An arginine sits amid the binding site on the putative HTH-type transcriptional regulator TtgW from Actinomycetes, with a tyrosine and a lysine to one side and a pair of glutamates to the other. Facing it is a minibinder of 76 residues.

Target sequence: MARSTAEETQRTRERVLQEAQAQFAARGYAGASLEEIATRASVTRGAVYHHFTNKSGLFQAVMGALQSQVAAEVRQAAENTGPDAEARLRAGCHAFVDAITEPSRLRILLVEAPSAVGWRAWREADAANSEVLLRGGLRECGVDAALIDAYVVQLSGAMNEAALWIADQRNSAESRTKSHRVLDAVLDSVQLACNGRE

Starting binder: SPVEENIRNFLDDVADFRGDFRRYRRKLRRARGKKRRKIRQKIKQLRKEFKNFLKFQKKLYKQVVREERRRRRRRR

In silico complex, binder last:
């Protein structure tokens, strides 16, 4: 049977996203070429504009897809852990650092995004993806509801900076081990606060 | 603002077109024979696409300005 028009449109969109991700990772936002992206995806430049409106719109779509992938890996890591809320939060946070330090993801999400689309657009996409999981995990651990927003901001910032530091250390095993060890110490302090020991 | 964002995005896309024209012009200088004709055809097609982009951008800019005026009227 012939595929529906909606299915064909979705496959075209996905091909363009894949080629765009590769170019943004290799050349950055400014260095990417819509002509080459379109050519490699076997579509016209006009089709790219139809799906994504402009270069910034294409970058935002790639950014959103990558943030969804990171969130899925975080969710899976937490779900693979037993029912203990504290263990689930810990597994999710470690998975986040591992997922976002994948070289192409890190460049697009943490290096290119601020100058390409701004931190507001990045935070809005993160709010729909990984932040939901972090907020839920903190709530399950019994973190004071009045402080959850601050915990989310500070923990997310710490993990993003750890990811940037790992990249600066050329993704070395030592930098990863140190980052994950420190992350455990930070998470231990969250657990103590939940137990009423500040 | 939405209008400032539209202008920024327009300039990004113009820069993208300009880069592609520059790359084709470099290829044309190095090419000979039938390859030159193919490159000239691609440059012609890129010019057509740029003209269509300008028409699209003009419509989009008018729409963005119209929506901004409508939003401001609702605030009064």
């Amino acid at each position: 049977m012939a595929r529906s028009t909606a299915e064909e449109t979705q496959r075209t969109r996905e091909r363009v996203l894949q080629e765009a991700q590769a170019q943004f990772a290799a050349r950055g936002y400014a260095g990417a070429s819509l002509e080459e992206i379109a050519t490699r995806a076997s579509v016209t430049r006009g089709a790219v504009y139809h799906h994504f409106t402009n270069k910034s719109g294409l970058f935002q779509a790639v950014m959103g897809a990558l943030q969804s992938q990171v969130a899925a890996e975080v969710r899976q890591a937490a779900e693979n852990t037993g029912p203990d809320a504290e263990a689930r939060l810990r597994a999710g946070c470690h998975a986040f650092v591992d997922a976002i330090t994948e070289p192409s993801r890190l460049r697009i999400l943490l290096v290119e995004a601020p100058s390409a689309v701004g931190w507001r657009a990045w935070r809005e996409a993160d709010a729909a993806n990984s932040e939901v999981l972090l907020r839920g995990g903190l709530r399950e651990c019994g973190v004071d509801a009045a402080l959850i927003d601050a915990y989310v901001v500070q923990l997310s910032g710490a993990m993003n900076e750890a990811a940037l530091w790992i990249a600066d250390q050329r993704n070395s095993a030592e930098s990863r081990t140190k980052s994950h060890r420190v992350l455990d110490a930070v998470l231990d302090s969250v657990q103590l606060a939940c137990n009423g020991r500040e | 603002s939405p209008v400032e964002e539209n202008i920024r995005n327009f300039l990004d896309d113009v820069a993208d077109f300009r880069g592609d024209f520059r790359r084709y012009r470099r290829k044309l200088r190095r090419a000979r024979g039938k390859k030159r004709r193919k490159i000239r055809q691609k440059i012609k097609q890129l010019r057509k696409e740029f003209k269509n982009f300008l028409k699209f951008q003009k419509k989009l800019y008018k729409q963005v300005v119209r929506e901004e005026r409508r939003r401001r009227r609702r605030r009064r």

Every complex here is a computed model, and every outcome is a prediction drawn from such models rather than a measurement.

That arginine is the target's Arg45, and the binder meets it mainly with its first helix. Binder Asp16 forms salt bridges with target Arg45 and Lys55 and hydrogen-bonds to the backbone of Leu34. Binder Asp20 also pairs with Arg45, though it lies close to the like-charged target Glu35. Nearer the start of the helix, Asp12 hydrogen-bonds to target Tyr29 and Asp13 to the backbone of target Lys55. Binder Phe17 and, from the second helix, Phe53 rest against target Tyr49. Each variant is made from the best design so far, the parent, and compared with it.

E5Q/F56M comes out ahead in the prediction and becomes the parent. Binder position 5, on the first helix, has no lasting contact as either glutamate or glutamine. On the second helix, Phe56 only grazes target Thr53, and methionine gives up even that. Binder Asp16 gains packing against target Ser33, but these small shifts don't really explain the improvement.

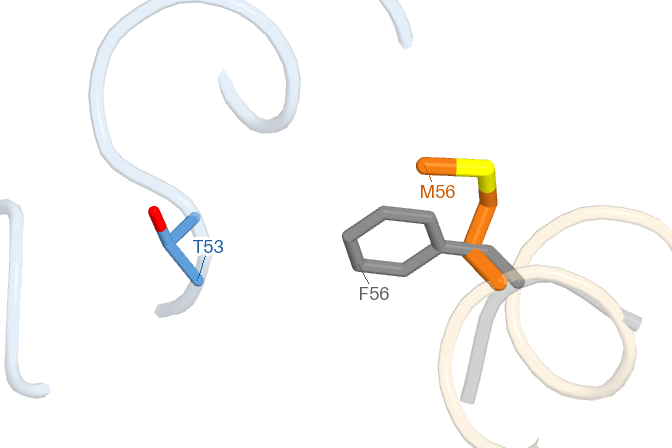
F56M beside target Thr53, with the old side chain in gray, the new one in orange and the target in blue. Each close-up shows one of several predicted models, with close polar atoms joined by dashes; a bond that most other predictions lack is treated as absent in the text.

With R8K/Y24H the prediction again puts the variant ahead, and both edits are carried forward. Binder Arg8 has no stable partner, whereas Lys8 hydrogen-bonds to the backbone of target Ser115. Farther along the first helix, His24 keeps the tyrosine's hydrogen bond and packing with target Glu35. Binder Asp13 loses its packing against target Tyr49, and binder Glu49 no longer sits close to target Glu35. The new bond or the eased repulsion may help, though neither edit can be credited alone.

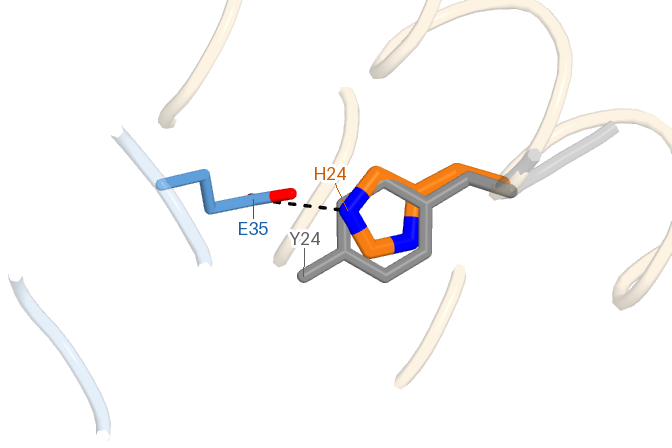
Y24H next to target Glu35.

K8L/R23Q comes out behind in the prediction, so the parent stays. Leucine has no side-chain donor for the backbone of target Ser115, and the neutral Gln23 loses the salt bridge that binder Arg23 makes with target Glu36. A positive side chain plausibly suits this acidic edge of the site, but either loss could account for the result.

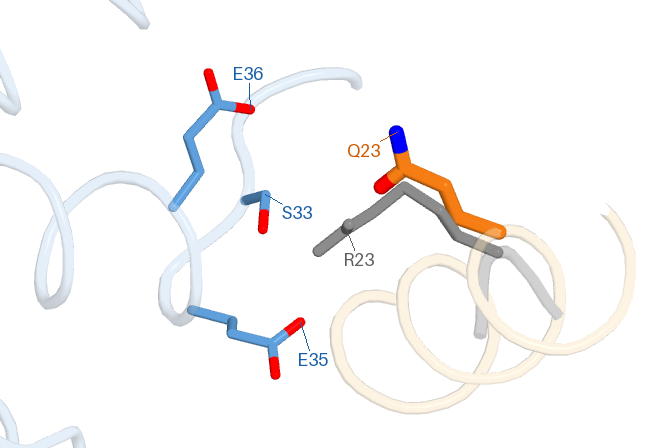
R23Q with target Ser33, Glu35 and Glu36.

P2L/L11Q/Y61H is predicted to come out ahead, and it takes over as parent. None of these binder positions holds a steady contact with the target before or after. Binder Asp13 does regain its packing against target Tyr49. Any effect is presumably indirect, perhaps through how the helices sit, and the contacts leave the cause open.

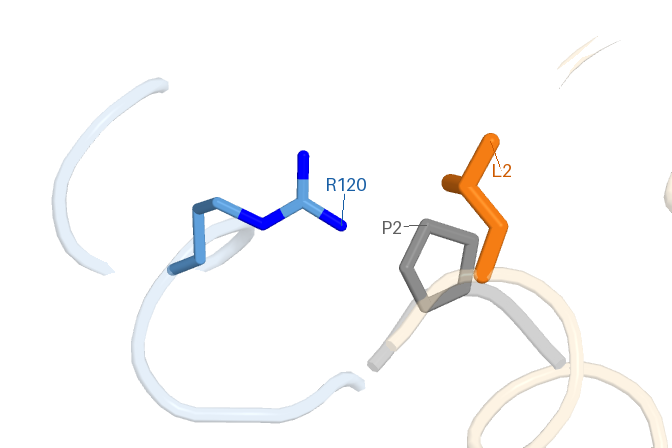
P2L with target Arg120.

D12T/D16G falls behind the parent in the prediction. Thr12 merely brushes target Tyr29 and Lys55, where the aspartate hydrogen-bonds to the tyrosine. Gly16, lacking a side chain, loses the salt bridges to target Arg45 and Lys55 along with the bond to the Leu34 backbone. Farther along, binder Asp20 lets go of target Ser33 and binder Arg23 of target Glu36. New contacts from binder Asn9 to target Ser56 and from binder Gln57 to the backbone of target Thr53 apparently don't compensate.

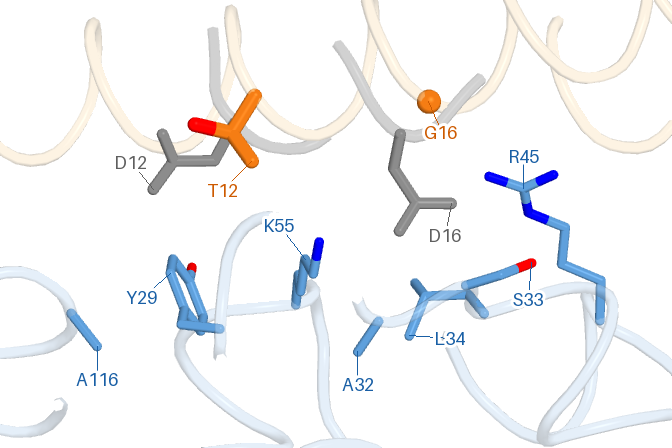
D16G and D12T among target residues including Tyr29, Leu34, Arg45 and Lys55.

For D16A/F53S the predicted result is far behind, and the binder no longer settles into a reliable position on the target. Alanine cannot supply the charge or the side-chain hydrogen bonding of Asp16, and serine has nothing like the ring that Phe53 lays against target Tyr49. Both helices probably lose a foothold, although there are no trustworthy new contacts to check.

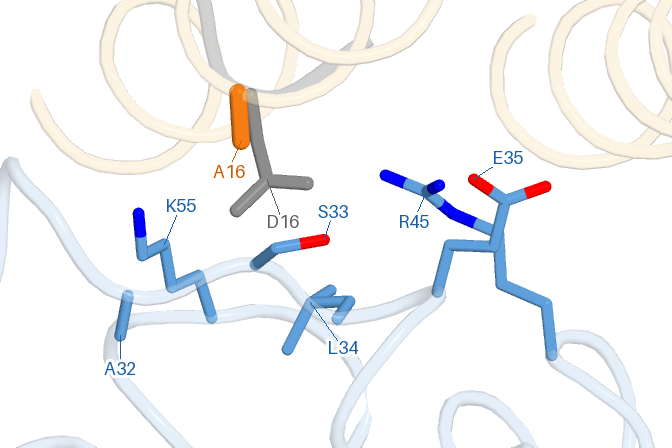
D16A laid onto the parent's pose, with target Leu34, Arg45, Lys55 and their neighbors.

D16N/F17V/R23Y also comes out far behind in the prediction, with its placement uncertain. In the parent, Asp16 pairs with the target's basic residues, Phe17 lies across target Arg45 and Tyr49, and Arg23 now bridges to both target Glu35 and Glu36. The edits remove both charges and shrink the ring to a short branched side chain, so the blame cannot be apportioned.

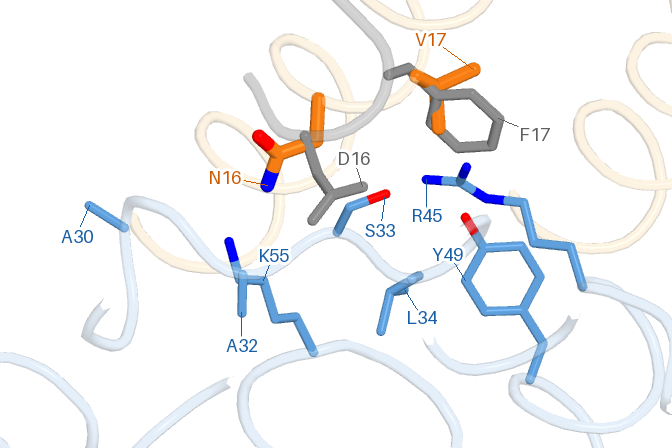
D16N and F17V with target residues including Leu34, Arg45, Tyr49 and Lys55.

The prediction places D16N/R71K far behind as well. Binder position 71 makes no lasting target contact in either form, which points toward position 16. Asn16 is nearly the shape of aspartate and still hydrogen-bonds to the target, at the backbone of Ala32 and Leu34 and at Arg45. The salt bridges are gone, however, and neither it nor binder Asp13 packs against target Lys55 any longer. I infer that this spot wants the negative charge itself, and that neutral hydrogen bonds are a poor substitute.

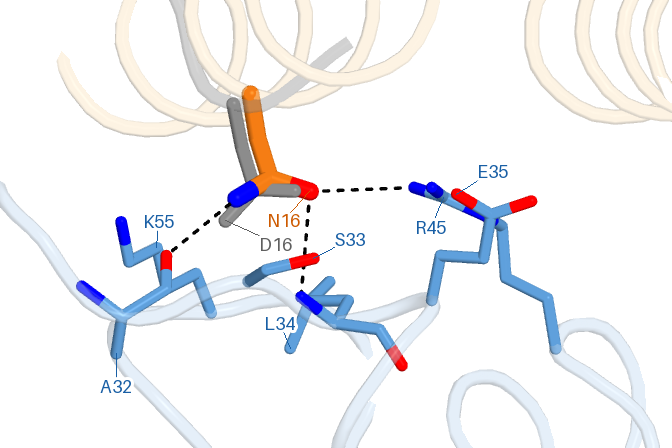
D16N surrounded by target Ala32, Ser33, Leu34, Glu35, Arg45 and Lys55.

N9R/F53W ends up far behind in the prediction. Arg9 packs against target Asn54 and Ser56, which the asparagine only skims, and Trp53 stays on target Tyr49. Elsewhere, binder Asp13 loses its packing with target Lys55 and Asp16 its packing with target Ser33, while binder Arg23 trades its salt bridge to target Glu35 for a hydrogen bond to Ser33. The bulkier side chains may nudge the first helix out of its seat, though the contacts hardly explain so large a drop.

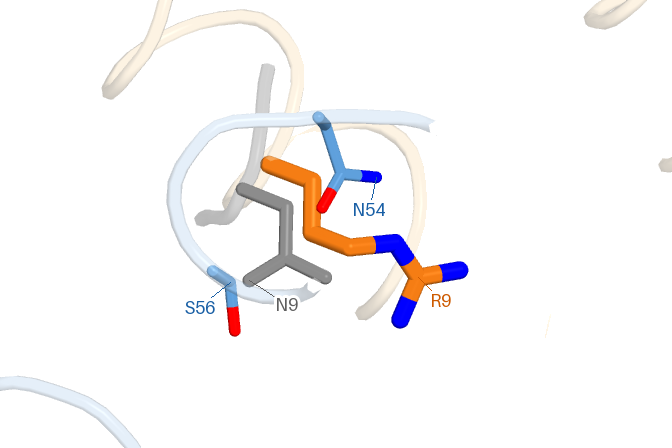
N9R beside target Asn54 and Ser56.

R22Q/R25Y/K27E comes out about level in the prediction, and the parent is kept. These first-helix positions have no steady partner on the target, before or after. Together the edits remove a good deal of positive charge, which suggests that a charge's location matters more than the binder's net charge.

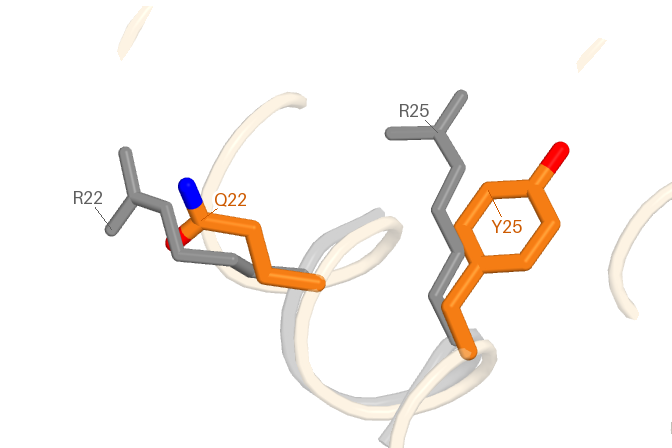
R22Q and R25Y, with no target residue near enough to be drawn.

F17I/L46K lands far behind in the prediction. Ile17 still touches target Arg45 and Tyr49, and Lys46 makes a salt bridge to target Glu35, which the leucine scarcely reaches. The second helix also picks up contacts with target Gly46 and Thr53. Meanwhile binder Asp12 loses target Tyr29 entirely, and Asp13 stops packing against target Tyr49. The binder seems to lean toward its second helix at the expense of the first, so an added salt bridge need not mean a better design.

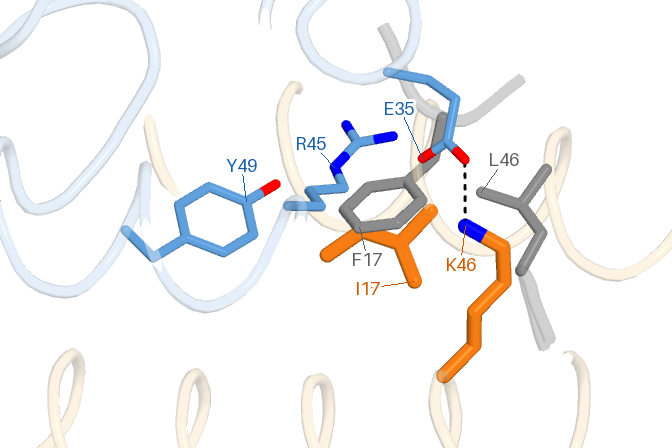
F17I and L46K with target Glu35, Arg45 and Tyr49.

With D13L/F17Y/L46G the variant comes out far behind, and the prediction offers no dependable arrangement of the complex. The parent's Asp13 hydrogen-bonds to target Tyr49 and the backbone of Lys55, which a leucine side chain cannot do. Tyr17 adds a hydroxyl that must be accommodated, and Gly46 may loosen the second helix. Any of these could contribute.

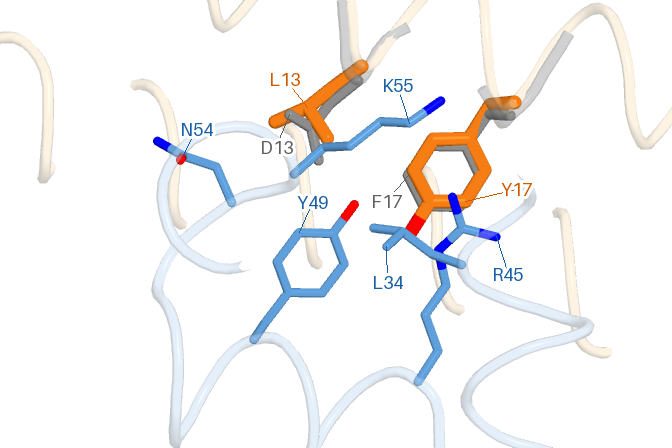
D13L and F17Y laid onto the parent's pose, with target Leu34, Arg45, Tyr49, Asn54 and Lys55.

K8Q/D12L/D16W likewise trails far behind in the prediction, and where it would sit is unclear. Lys8 only grazes target Ser115 in this parent, so it is probably the least of the losses. Leu12 cannot keep the hydrogen bond to target Tyr29, and Trp16 puts a large neutral ring where a small carboxylate fits between target Arg45 and Lys55.

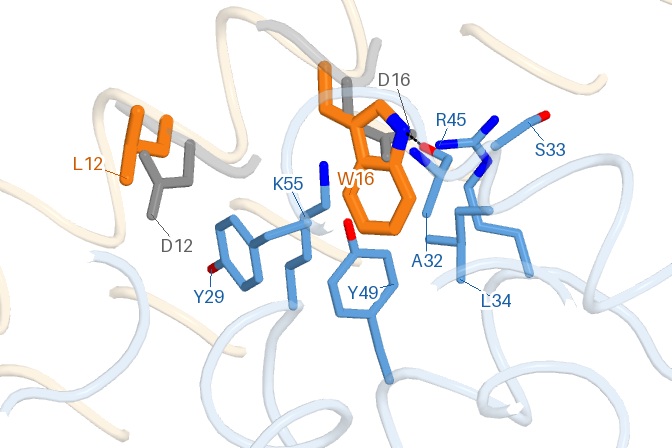
D16W and D12L among target residues including Tyr29, Leu34, Arg45 and Lys55.

The prediction leaves L2F/F17N/E49D far behind. There are new contacts: Phe2 meets target Arg120, and Asp49 stays against target Arg45 while hydrogen-bonding to the backbone of Gly46. But Asn17 touches only Arg45 and no longer reaches target Tyr49, and binder Asp13 loses both its hydrogen bond and its packing with that tyrosine. Gains at the rim seem not to repay a weakened center, although no single edit is isolated here.

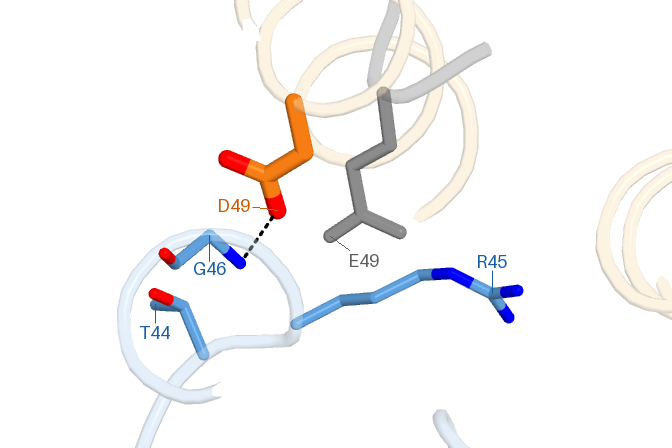
E49D with target Thr44, Arg45 and Gly46.

D13V/D16Q/F53M comes out far behind in the prediction, without a convincing placement on the target. Valine lacks the hydrogen-bonding side chain of Asp13, glutamine is longer than Asp16 and uncharged, and methionine replaces the ring that rests on target Tyr49. Losing neighboring carboxylates opposite a basic patch is a likely cause, though the loss of Phe53 may share in it.

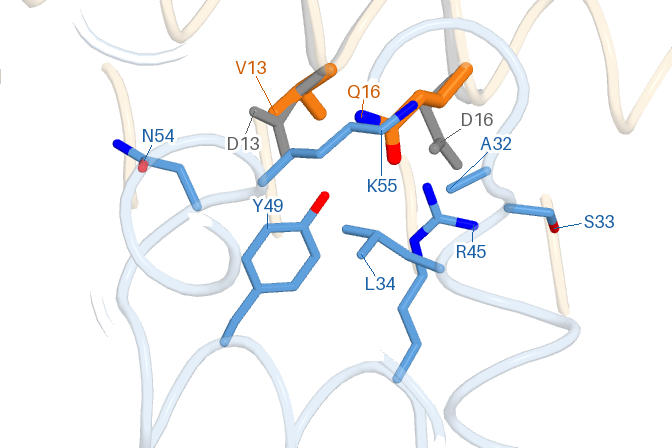
D16Q and D13V laid onto the parent's pose, with target residues including Arg45, Tyr49, Asn54 and Lys55.

The best design overall carries P2L/E5Q/R8K/L11Q/Y24H/F56M/Y61H. It comes out far ahead of the starting binder in the prediction, and its interface is modeled with confidence. Most of its edits lie outside the steady contacts, so the interface explains the gain only in part.

Final binder: SLVEQNIKNFQDDVADFRGDFRRHRRKLRRARGKKRRKIRQKIKQLRKEFKNFLKMQKKLHKQVVREERRRRRRRR

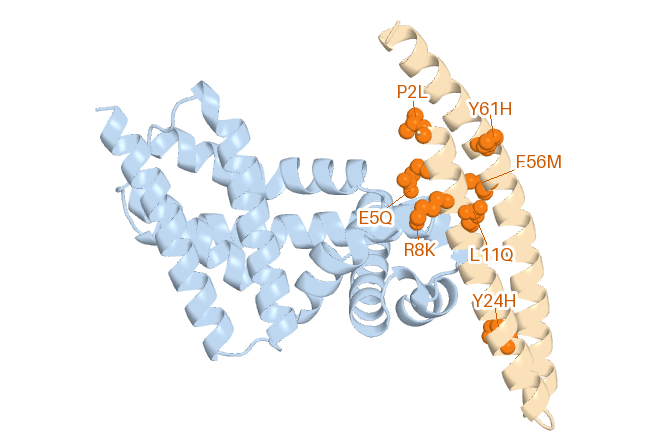
The whole final complex, with the target in pale blue, the binder in pale orange and the side chains that differ from the start as orange spheres.

What the predictions favor against TtgW is a helix that presents a row of aspartates to the target's basic and polar residues. The best-supported is binder Asp16, short and negative, between target Arg45 and Lys55 and bonded to the Leu34 backbone. Every variant that replaces it falls behind, though always alongside other edits. Binder Asp12 and Asp13 supply hydrogen bonds to target Tyr29, Tyr49 and the Lys55 backbone, while Asp20, never edited, engages target Ser33 and Arg45.

Beside that row, the models favor phenylalanine at binder positions 17 and 53 against target Tyr49. At the target's acidic edge, Glu35 and Glu36, they favor a positive side chain at binder position 23 and a hydrogen-bonding one such as histidine at 24. Positions away from the target leave more freedom. The predictions argue against making the aspartates neutral or greasy, against exchanging the phenylalanines for smaller or larger side chains, and against adding peripheral contacts at the cost of the first helix's hold on target Tyr29, Tyr49 and Lys55.